# Fitting a nanobody to the aromatic loops of a DUF192 protein

This site on a DUF192 domain-containing protein from Syntrophothermus poses a mixed chemical problem. Its loops carry bulky aromatic rings among arginines, a histidine and stretches of polar backbone. A binder has to cover the greasy surfaces without leaving buried polar groups short of hydrogen-bond partners.

Target sequence: MLVINLTRNQVLAERAVYAGTFWSRFRGWMGKKTAEFGEALLLDPCRSVHTFWMRFPIDVVFVSADGLVVHVIEKMEPFRFSPVVRRAKLVIELPPGVVSRTGTRAGDRLMLQNSGGIFL

Starting nanobody: EVQLVESGGGLVQPGGSLRLSCAASGGTGSVLEWGWFRQAPGKEREFVAAINLGLGLTAYADSVKGRFTISADNSKNTAYLQMNSLKPEDTAVYYCAKLEFNRVGDWGQGTLVTVSS

Folding the sequences together gives this model.
């Protein structure tokens, strides 16, 4: 799955994985020591995240149902939790530094795309 | 979506103990990952403790380590928070939450704990 910041004309991820079921979420980034650029996790529905079991920091992007970035946390350290972002519908978890490198911020418009068309 | 109901709060003297419970109902199967959080008057909600039954892991906020113990009974779909050596700064509304991977999901309504002479 491809995640594009339309406002910045930047690719956030090329290999985003949808984490829609409970069991697939256990096999995501929990237990990994690193994440590679181009990877992302999509948590849907989601308005709040935690990093209690993470081994590395992540960039966190909160997205509304219509594809707007409503909140961003850069380099969220392990062993933390976010506020509840009430306007969020889903969350995109990215390797640390992607938000800074792409200039992604609240108000930006995203597009999520897979081989079947536009996901979001 | 699950419904979470906390119980066991109350008034206790400093140095006392309380055990909180959080019962889950209405979902599709057992809750395998739980969090306890608290919110003191005028403050933001803060993390207290978490347990992941699938990974066999627990975590505690520094302020409660050694005094509080999280546990869960999968057969009763219930989480517990044993709070010992309570201090006035532990006064808060305590919330349980269902956790799933990195997602913080459903929340309970809260139970008030007051630690006062």
């Amino acid at each position: 799955m491809l995640v594009i910041n339309l406002t910045r004309n930047q690719v956030l991820a090329e290999r985003a994985v949808y984490a829609g079921t409970f069991w697939s979420r256990f096999r995501g980034w929990m237990g990994k020591k690193t994440a590679e650029f181009g990877e992302a996790l999509l948590l849907d529905p989601c308005r709040s995240v935690h990093t209690f079991w993470m081994r590395f920091p992540i960039d966190v992007v909160f997205v509304s149902a219509d594809g707007l970035v409503v909140h961003v946390i850069e380099k969220m350290e392990p062993f933390r939790f976010s506020p509840v972002v009430r306007r969020a519908k889903l969350v995109i978890e990215l390797p640390p530094g992607v938000v800074s490198r792409t200039g992604t911020r609240a108000g930006d418009r995203l597009m999520l795309q897979n081989s079947g068309g536009i996901f979001l | 979506e699950v419904q979470l109901v906390e119980s066991g709060g109350g008034l206790v003297q400093p140095g006392g103990s309380l055990r909180l419970s959080c019962a889950a109902s209405g979902g599709t199967g057992s809750v395998l990952e739980w969090g306890w959080f608290r919110q003191a008057p005028g403050k933001e909600r803060e993390f207290v403790a978490a347990i992941n039954l699938g990974l066999g892991l627990t975590a505690y906020a520094d302020s409660v380590k050694g005094r509080f113990t999280i546990s869960a009974d999968n057969s009763k779909n219930t989480a517990y928070l044993q709070m010992n050596s309570l201090k006035p700064e532990d006064t808060a509304v305590y919330y349980c939450a269902k956790l799933e991977f990195n997602r913080v999901g459903d929340w309970g309504q809260g139970t008030l704990v007051t630690v006062s002479s």

Nothing here was tested at the bench: all structures and effects on binding come from computation. Residues are numbered sequentially along each chain, without an antibody numbering scheme. Each variant is compared with the parent sequence, the best design up to that point, and every change is in the binder.

## CDR3 beside target H50

In the binder's CDR3, L99 rests on target H50 and F52, while N102 pairs backbones with H50 and hydrogen-bonds to E93. R103 bonds to the target's P45 backbone and touches C46, near the like-charged R25. What follows from L99→W, N102→P and R103→K?

Prediction: binding is far weaker, with no reliable bound structure, so the parent stays. Proline lacks a backbone NH and could break the pairing with H50, though the other changes may share the blame.

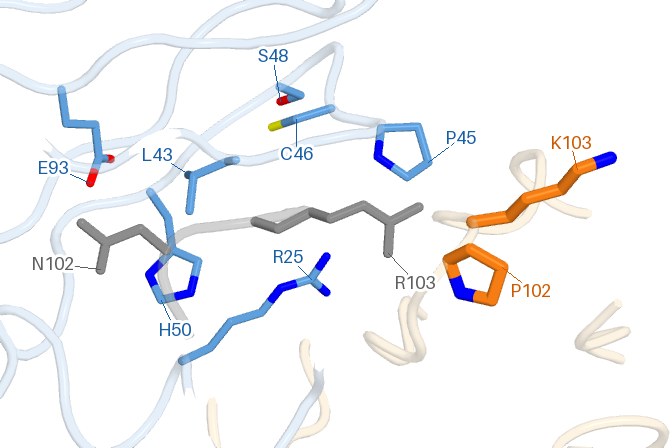
N102→P and R103→K laid onto the parent's pose near target P45, H50 and E93, with old side chains gray, new ones orange and target residues blue. Here and below, any dashes link polar atoms that lie close in one sampled model; only those that persist from model to model count as bonds in the text.

Binder E100 touches target F22 and forms a salt bridge with R25. How do E100→S and N102→T fare, the latter at the residue bonded to H50 and E93?

Prediction: affinity is essentially level, and the parent is kept. S100 finds no lasting partner, while T102 preserves both bonds and packs against target H50 and M54. The salt bridge may be dispensable, or the new packing may offset its loss.

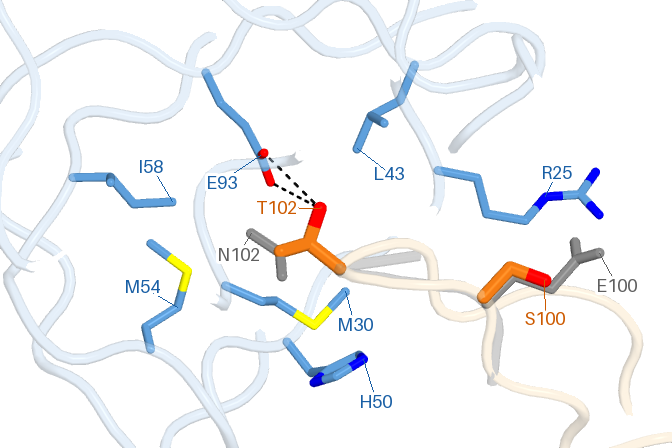
N102→T and E100→S near target R25, H50, M54 and E93.

## CDR2, CDR3 and target W53

L57, in the binder's CDR2, leans on target W53. What if L57→G accompanies the same E100→S and N102→T?

Prediction: binding is stronger, and all three changes enter the parent sequence. G57 only grazes W53, but binder L55 now packs there and V104 reaches target F81, while the framework loses some aromatic contacts. Since the other two changes were neutral as a pair, L57→G makes the difference in this setting, perhaps by letting the loops settle differently.

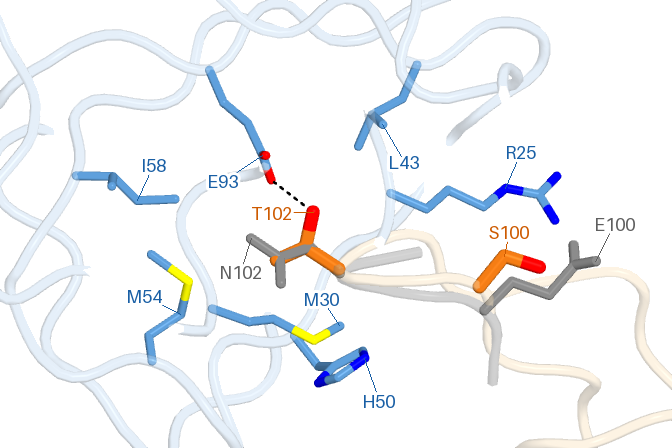
N102→T and E100→S among target R25, H50, M54 and E93.

Binder N52 touches target W53, and F101 covers M30 while its backbone bonds to H50. R103 holds target P45 and C46, and V104 pairs backbones with S48 while packing on S48, V49, H50 and F81. Where do N52→R, F101→N, R103→G and V104→G lead?

Prediction: affinity falls steeply and no dependable pose emerges, so the variant is dropped. Adjacent glycines probably strip away packing and loosen the paired backbone, although no change is tested alone.

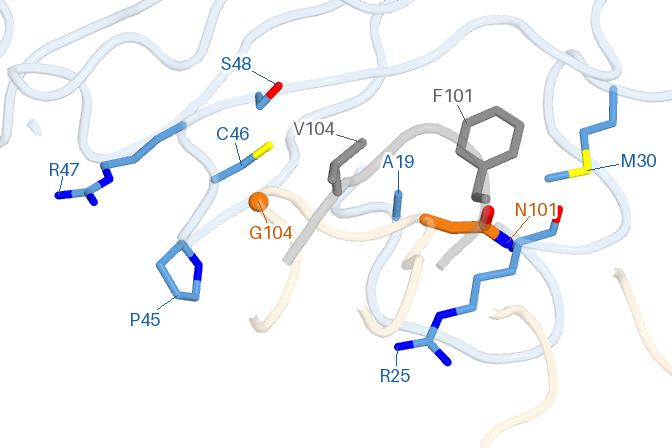
F101→N and V104→G laid onto the parent's pose near target R25, M30, P45 and S48.

E33, in the binder's CDR1, hydrogen-bonds to target H50 and W53, and F101 lies against M30. What is the effect of shortening both, with E33→D and F101→G?

Prediction: affinity rises, and both changes are carried forward. D33 gives up those bonds and merely brushes target M30. G101 keeps the H50 bond and adds backbone pairing with F26, while binder L99 gains contact with W53. Removing the ring plausibly lets the two main chains approach, though D33 may contribute too.

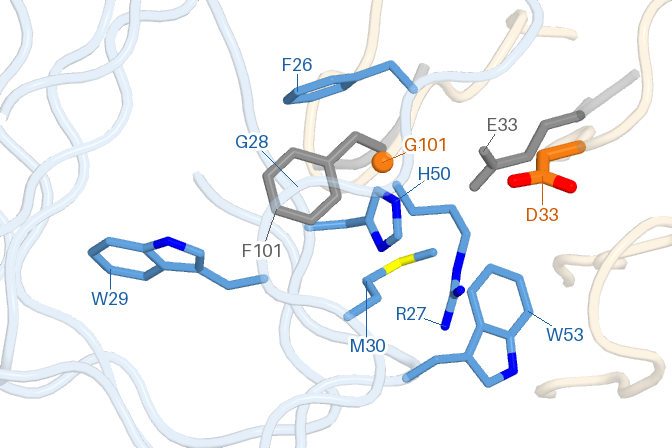
F101→G and E33→D near target F26, M30, H50 and W53.

## CDR1, CDR3 and the loop around target F22

Binder T28 and S30 have no consistent partners, L32 just reaches target S24, and L55 now only skims R27. What comes of T28→L, S30→R, L32→Y and L55→G?

Prediction: binding is stronger, and the parent sequence takes all four. L28 packs on target W23 and Y32 on S24, while R30 grazes S24 and G55 makes no lasting contact. Elsewhere, binder G56 bonds through its backbone to W53, K98 bonds to the F22 backbone, and S100 touches F22. Better coverage of this loop is a likely reason, with the credit shared.

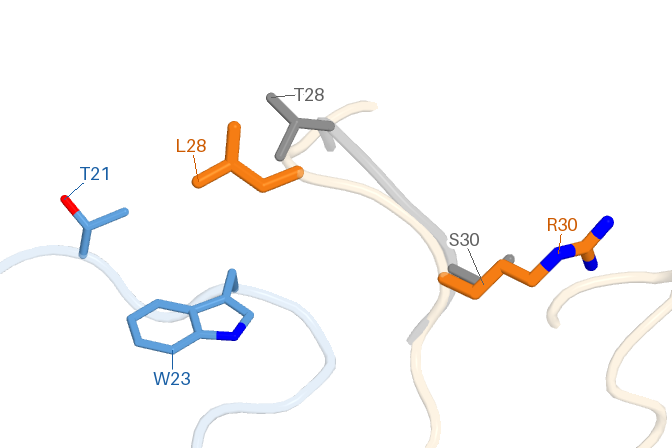
T28→L and S30→R beside target T21 and W23.

With binder L28 on target W23, R30 near S24, S100 on F22 and V104 along S48 to H50, what do L28→N, R30→T, S100→T and V104→H do?

Prediction: they sharply diminish binding, and the parent stands. No trustworthy complex forms. Asparagine may cover tryptophan less well than leucine, and histidine may be too bulky for valine's place.

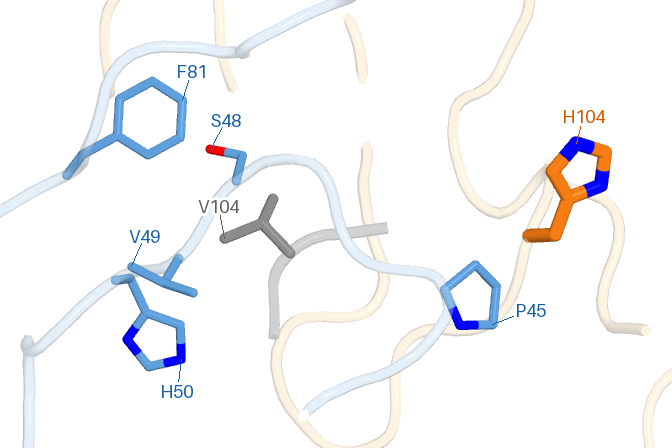
V104→H laid onto the parent's pose near target S48, V49, H50 and F81.

Binder N52 and G56 meet target W53, K98 bonds to the F22 backbone, and G101 bonds to F26 and H50. How does the complex respond to N52→M, G56→T, K98→L and G101→S?

Prediction: binding is much weaker, without a settled pose, and nothing is adopted. Leucine cannot supply lysine's side-chain hydrogen bond, and replacing the glycines may disturb close backbone approaches.

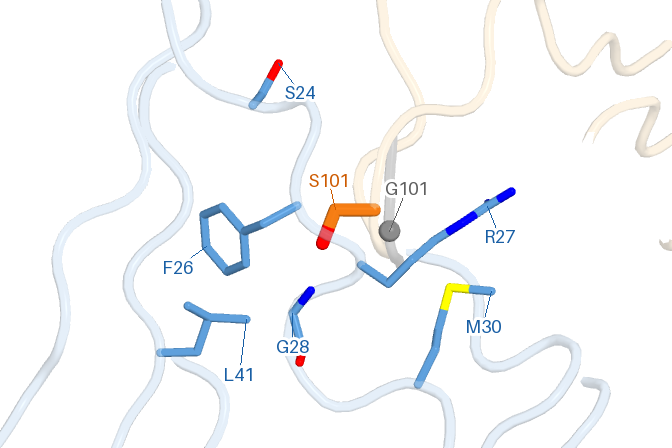
G101→S near target F26, R27, G28 and M30.

Binder Y32 lies on target S24, L99 against H50 and W53, and S100 on F22. What happens with Y32→D, L99→F and S100→T?

Prediction: affinity falls a long way, so the parent remains. With no credible structure to inspect, lost tyrosine packing and crowding among the target's rings are only possible explanations.

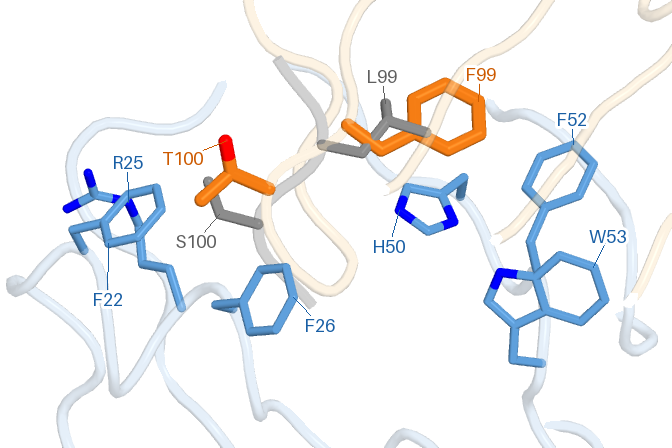
L99→F and S100→T near target F22, H50, F52 and W53.

Now take Y32→P, S100→T and V104→T, at the binder residues touching target S24, F22 and the S48 to H50 stretch, respectively. Does affinity move?

Prediction: it falls heavily, no pose is convincing, and the variant is set aside. Threonine matches valine's shape but brings a hydroxyl to a largely nonpolar contact, while proline may reshape CDR1. Either could matter, as could S100→T.

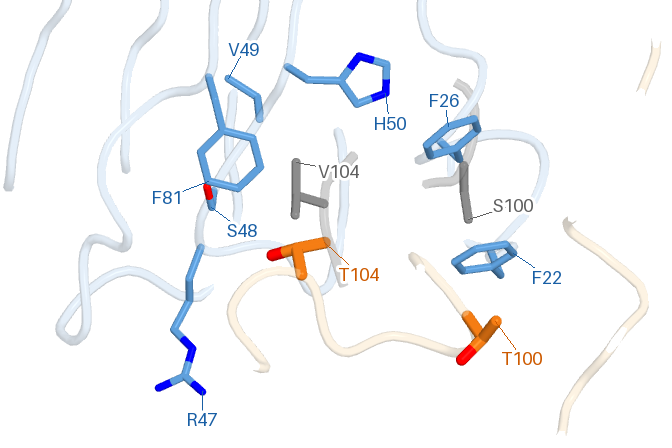
V104→T and S100→T near target F22, S48, V49 and F81.

The target loop carries the positive R25 and R27. How do Y32→E, L99→E and G101→D fare, replacing binder residues that meet target S24, H50, W53 and F26?

Prediction: these acids greatly diminish binding and are not kept. The model finds no secure placement. Burying carboxylates against rings and backbone probably costs more than nearby arginines can repay.

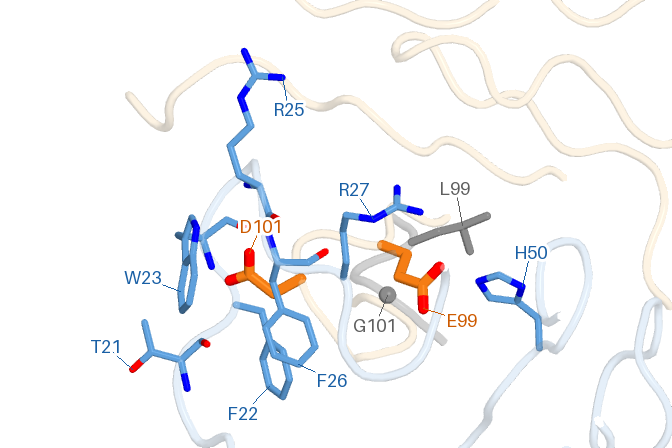
G101→D and L99→E laid onto the parent's pose near target F22, R25, F26 and H50.

## CDR3 between target F22 and E93

Binder S100 touches target F22, while T102 packs on H50 and M54 and bonds to H50 and E93. What about S100→E, which restores the starting residue, together with T102→H?

Prediction: binding is far weaker, and the parent is retained. E100 recovers no salt bridge. H102 keeps the H50 pairing and reaches target G28 and W29, but no longer hydrogen-bonds to E93. Binder G56 and K98 also lose their bonds, suggesting that the new contacts come at the expense of the wider fit.

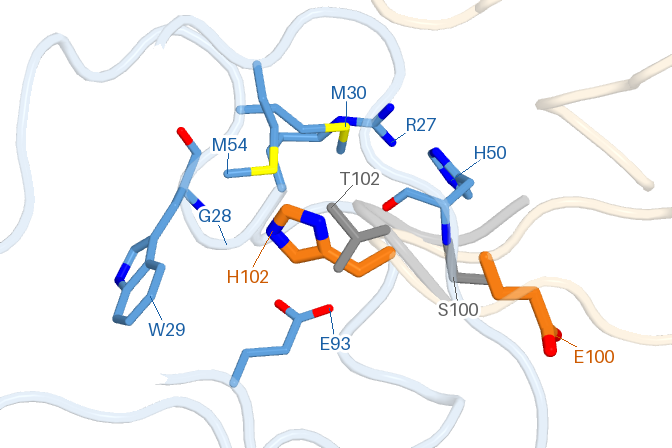
T102→H and S100→E near target G28, W29, H50 and E93.

Binder R103 packs on target F22 and C46 and bonds to the P45 backbone, and its neighbor V104 pairs with S48. What do the rings of R103→W and V104→H bring?

Prediction: a large fall in affinity and no reliable pose, leaving the parent in place. Rigid rings may fit poorly where a flexible arginine and a compact valine sat.

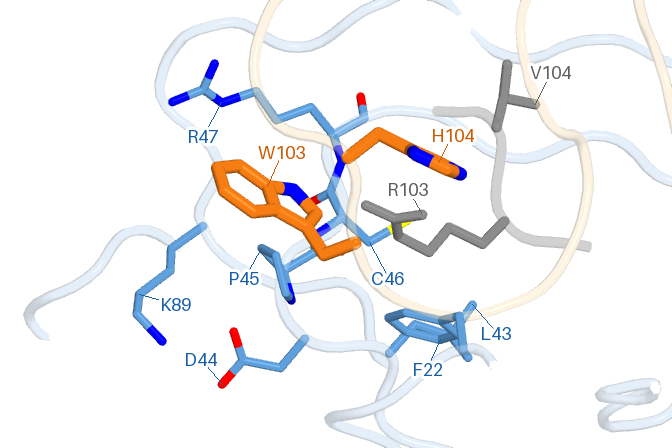
R103→W and V104→H laid onto the parent's pose near target F22, P45 and C46.

Consider Y32→F, S100→T, G101→D and R103→Y, at binder positions touching target S24, F22, F26 and P45, respectively. Which way does binding go?

Prediction: it is much weaker, and the variant, lacking a clear bound structure, is discarded. Y32→F removes only a hydroxyl, so the more drastic changes at 101 and 103 are likelier suspects, though none is isolated.

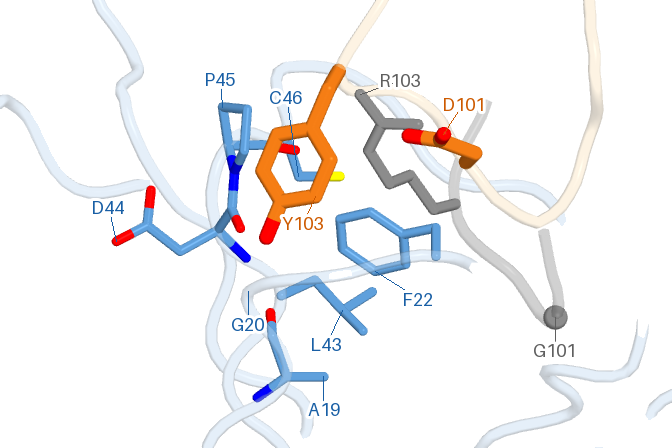
R103→Y and G101→D laid onto the parent's pose near target F22, P45 and C46.

Binder K98 bonds to the target's F22 backbone, and L99 sits against H50 and W53. What results from making this pair greasier with K98→L and L99→W?

Prediction: affinity falls sharply, no pose holds, and the parent continues. A hydrogen-bond donor is removed, and tryptophan may overfill leucine's space.

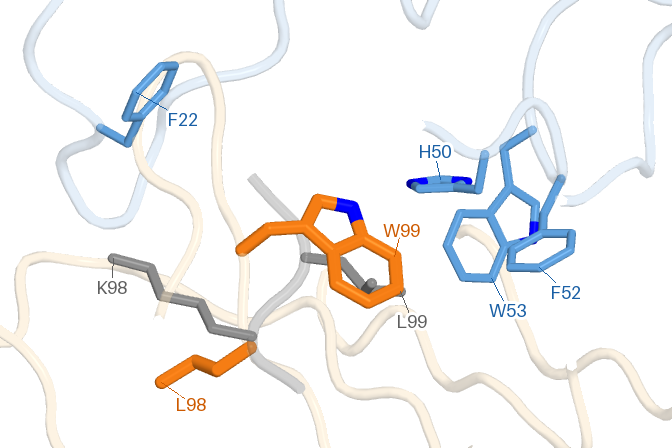
L99→W and K98→L laid onto the parent's pose near target F22, H50, F52 and W53.

## The contacts around target F26 and W53

Binder G57 hardly reaches target W53, while G101 bonds to F26 and H50. What do G57→L and G101→P produce?

Prediction: far weaker binding, so neither is kept. L57 packs on W53 and P101 on F26 and R27, but the F26 backbone pairing disappears, as expected for a residue without an NH. The binder shifts, losing its Y32, G56 and K98 contacts, and the added packing apparently cannot compensate.

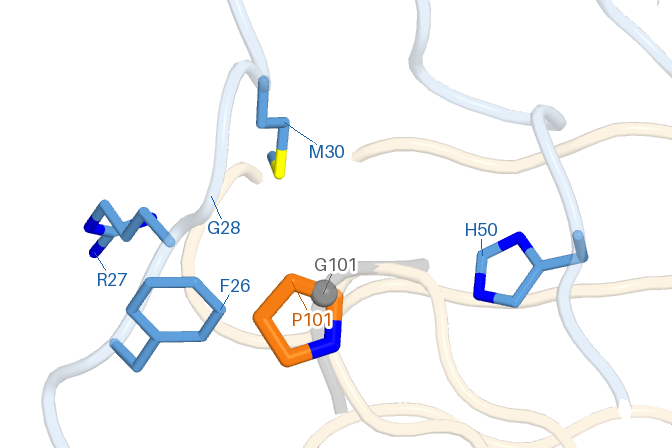
G101→P beside target F26, R27 and H50.

Binder Y32 covers target S24, and G101 pairs backbones with F26. How do the polar changes Y32→S and G101→N compare?

Prediction: they diminish binding greatly, and the parent holds. S32 has no stable contact. N101 bonds to the F26 backbone and touches R27, but the main-chain pairing is gone, as are the contacts of binder K98 and S100 with F22. A side-chain bond may be a poor substitute for close backbone fit, and losing tyrosine may add to the cost.

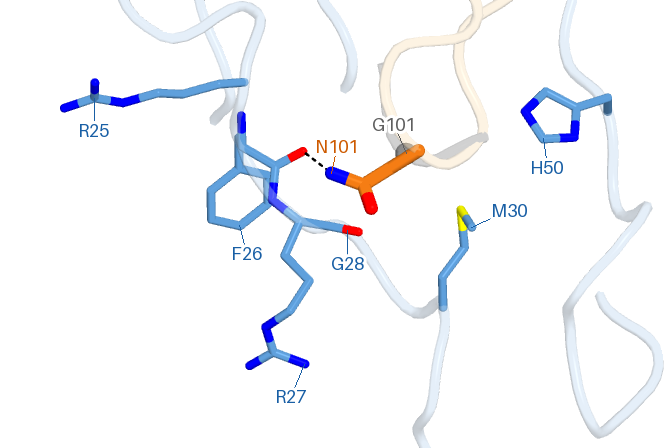
G101→N beside target F26, R27 and H50.

Binder A50 packs on target F52 and W53, N52 and G56 also meet W53, and R103 contacts F22, P45 and C46. What is the result of A50→L, N52→S, G56→R and R103→I?

Prediction: affinity falls severely, with no dependable complex, and the parent is unchanged. Larger residues at 50 and 56 may crowd W53, and isoleucine cannot make arginine's bond to P45.

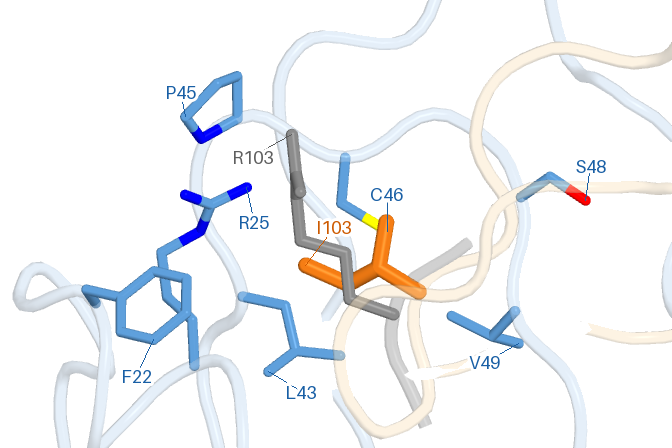
R103→I near target F22, P45 and C46.

## What this target asks of a binder

The best design carries T28→L, S30→R, L32→Y, E33→D, L55→G, L57→G, E100→S, F101→G and N102→T. Its modelled interface is confident, and its predicted binding is far stronger than that of the starting nanobody.

Final sequence: EVQLVESGGGLVQPGGSLRLSCAASGGLGRVYDWGWFRQAPGKEREFVAAINLGGGGTAYADSVKGRFTISADNSKNTAYLQMNSLKPEDTAVYYCAKLSGTRVGDWGQGTLVTVSS

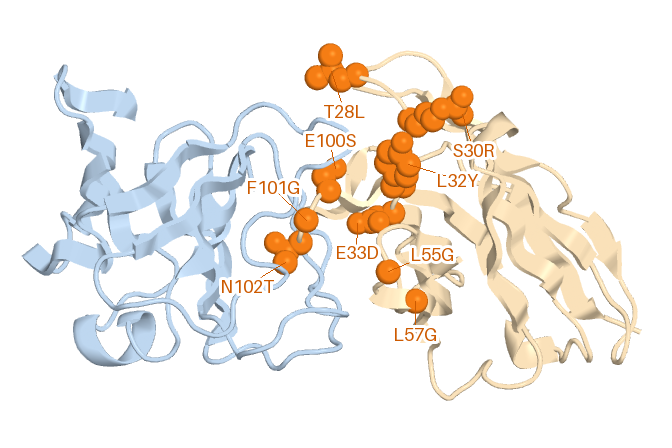
The final complex, with the target pale blue, the binder pale orange and side chains that differ from the start as orange spheres.

The predictions favor a CDR3 that lies backbone to backbone with target F26, H50 and S48. That means glycine at binder 101, a compact polar residue at 102 that also bonds to target E93, and valine at 104. On either side, long donors at binder 98 and 103 reach the target's F22 and P45 backbone, while a small serine at 100 touches F22.

The target's rings appear best served by moderate hydrophobic cover: binder L28 on W23, L99 on H50 and W53, and A50 on F52 and W53. In CDR1, Y32 covers target S24, and the binder's framework residues F37, F47 and W107 meet F81. Around target W53, the predictions favor N52 and a CDR2 with glycines at 55 to 57.

They disfavor variants with rings or acid at binder 99, side chains at 101, proline in the paired backbone, or replacements for K98, R103 and V104. Because these changes came in groups, each is a caution more than a rule for a single position.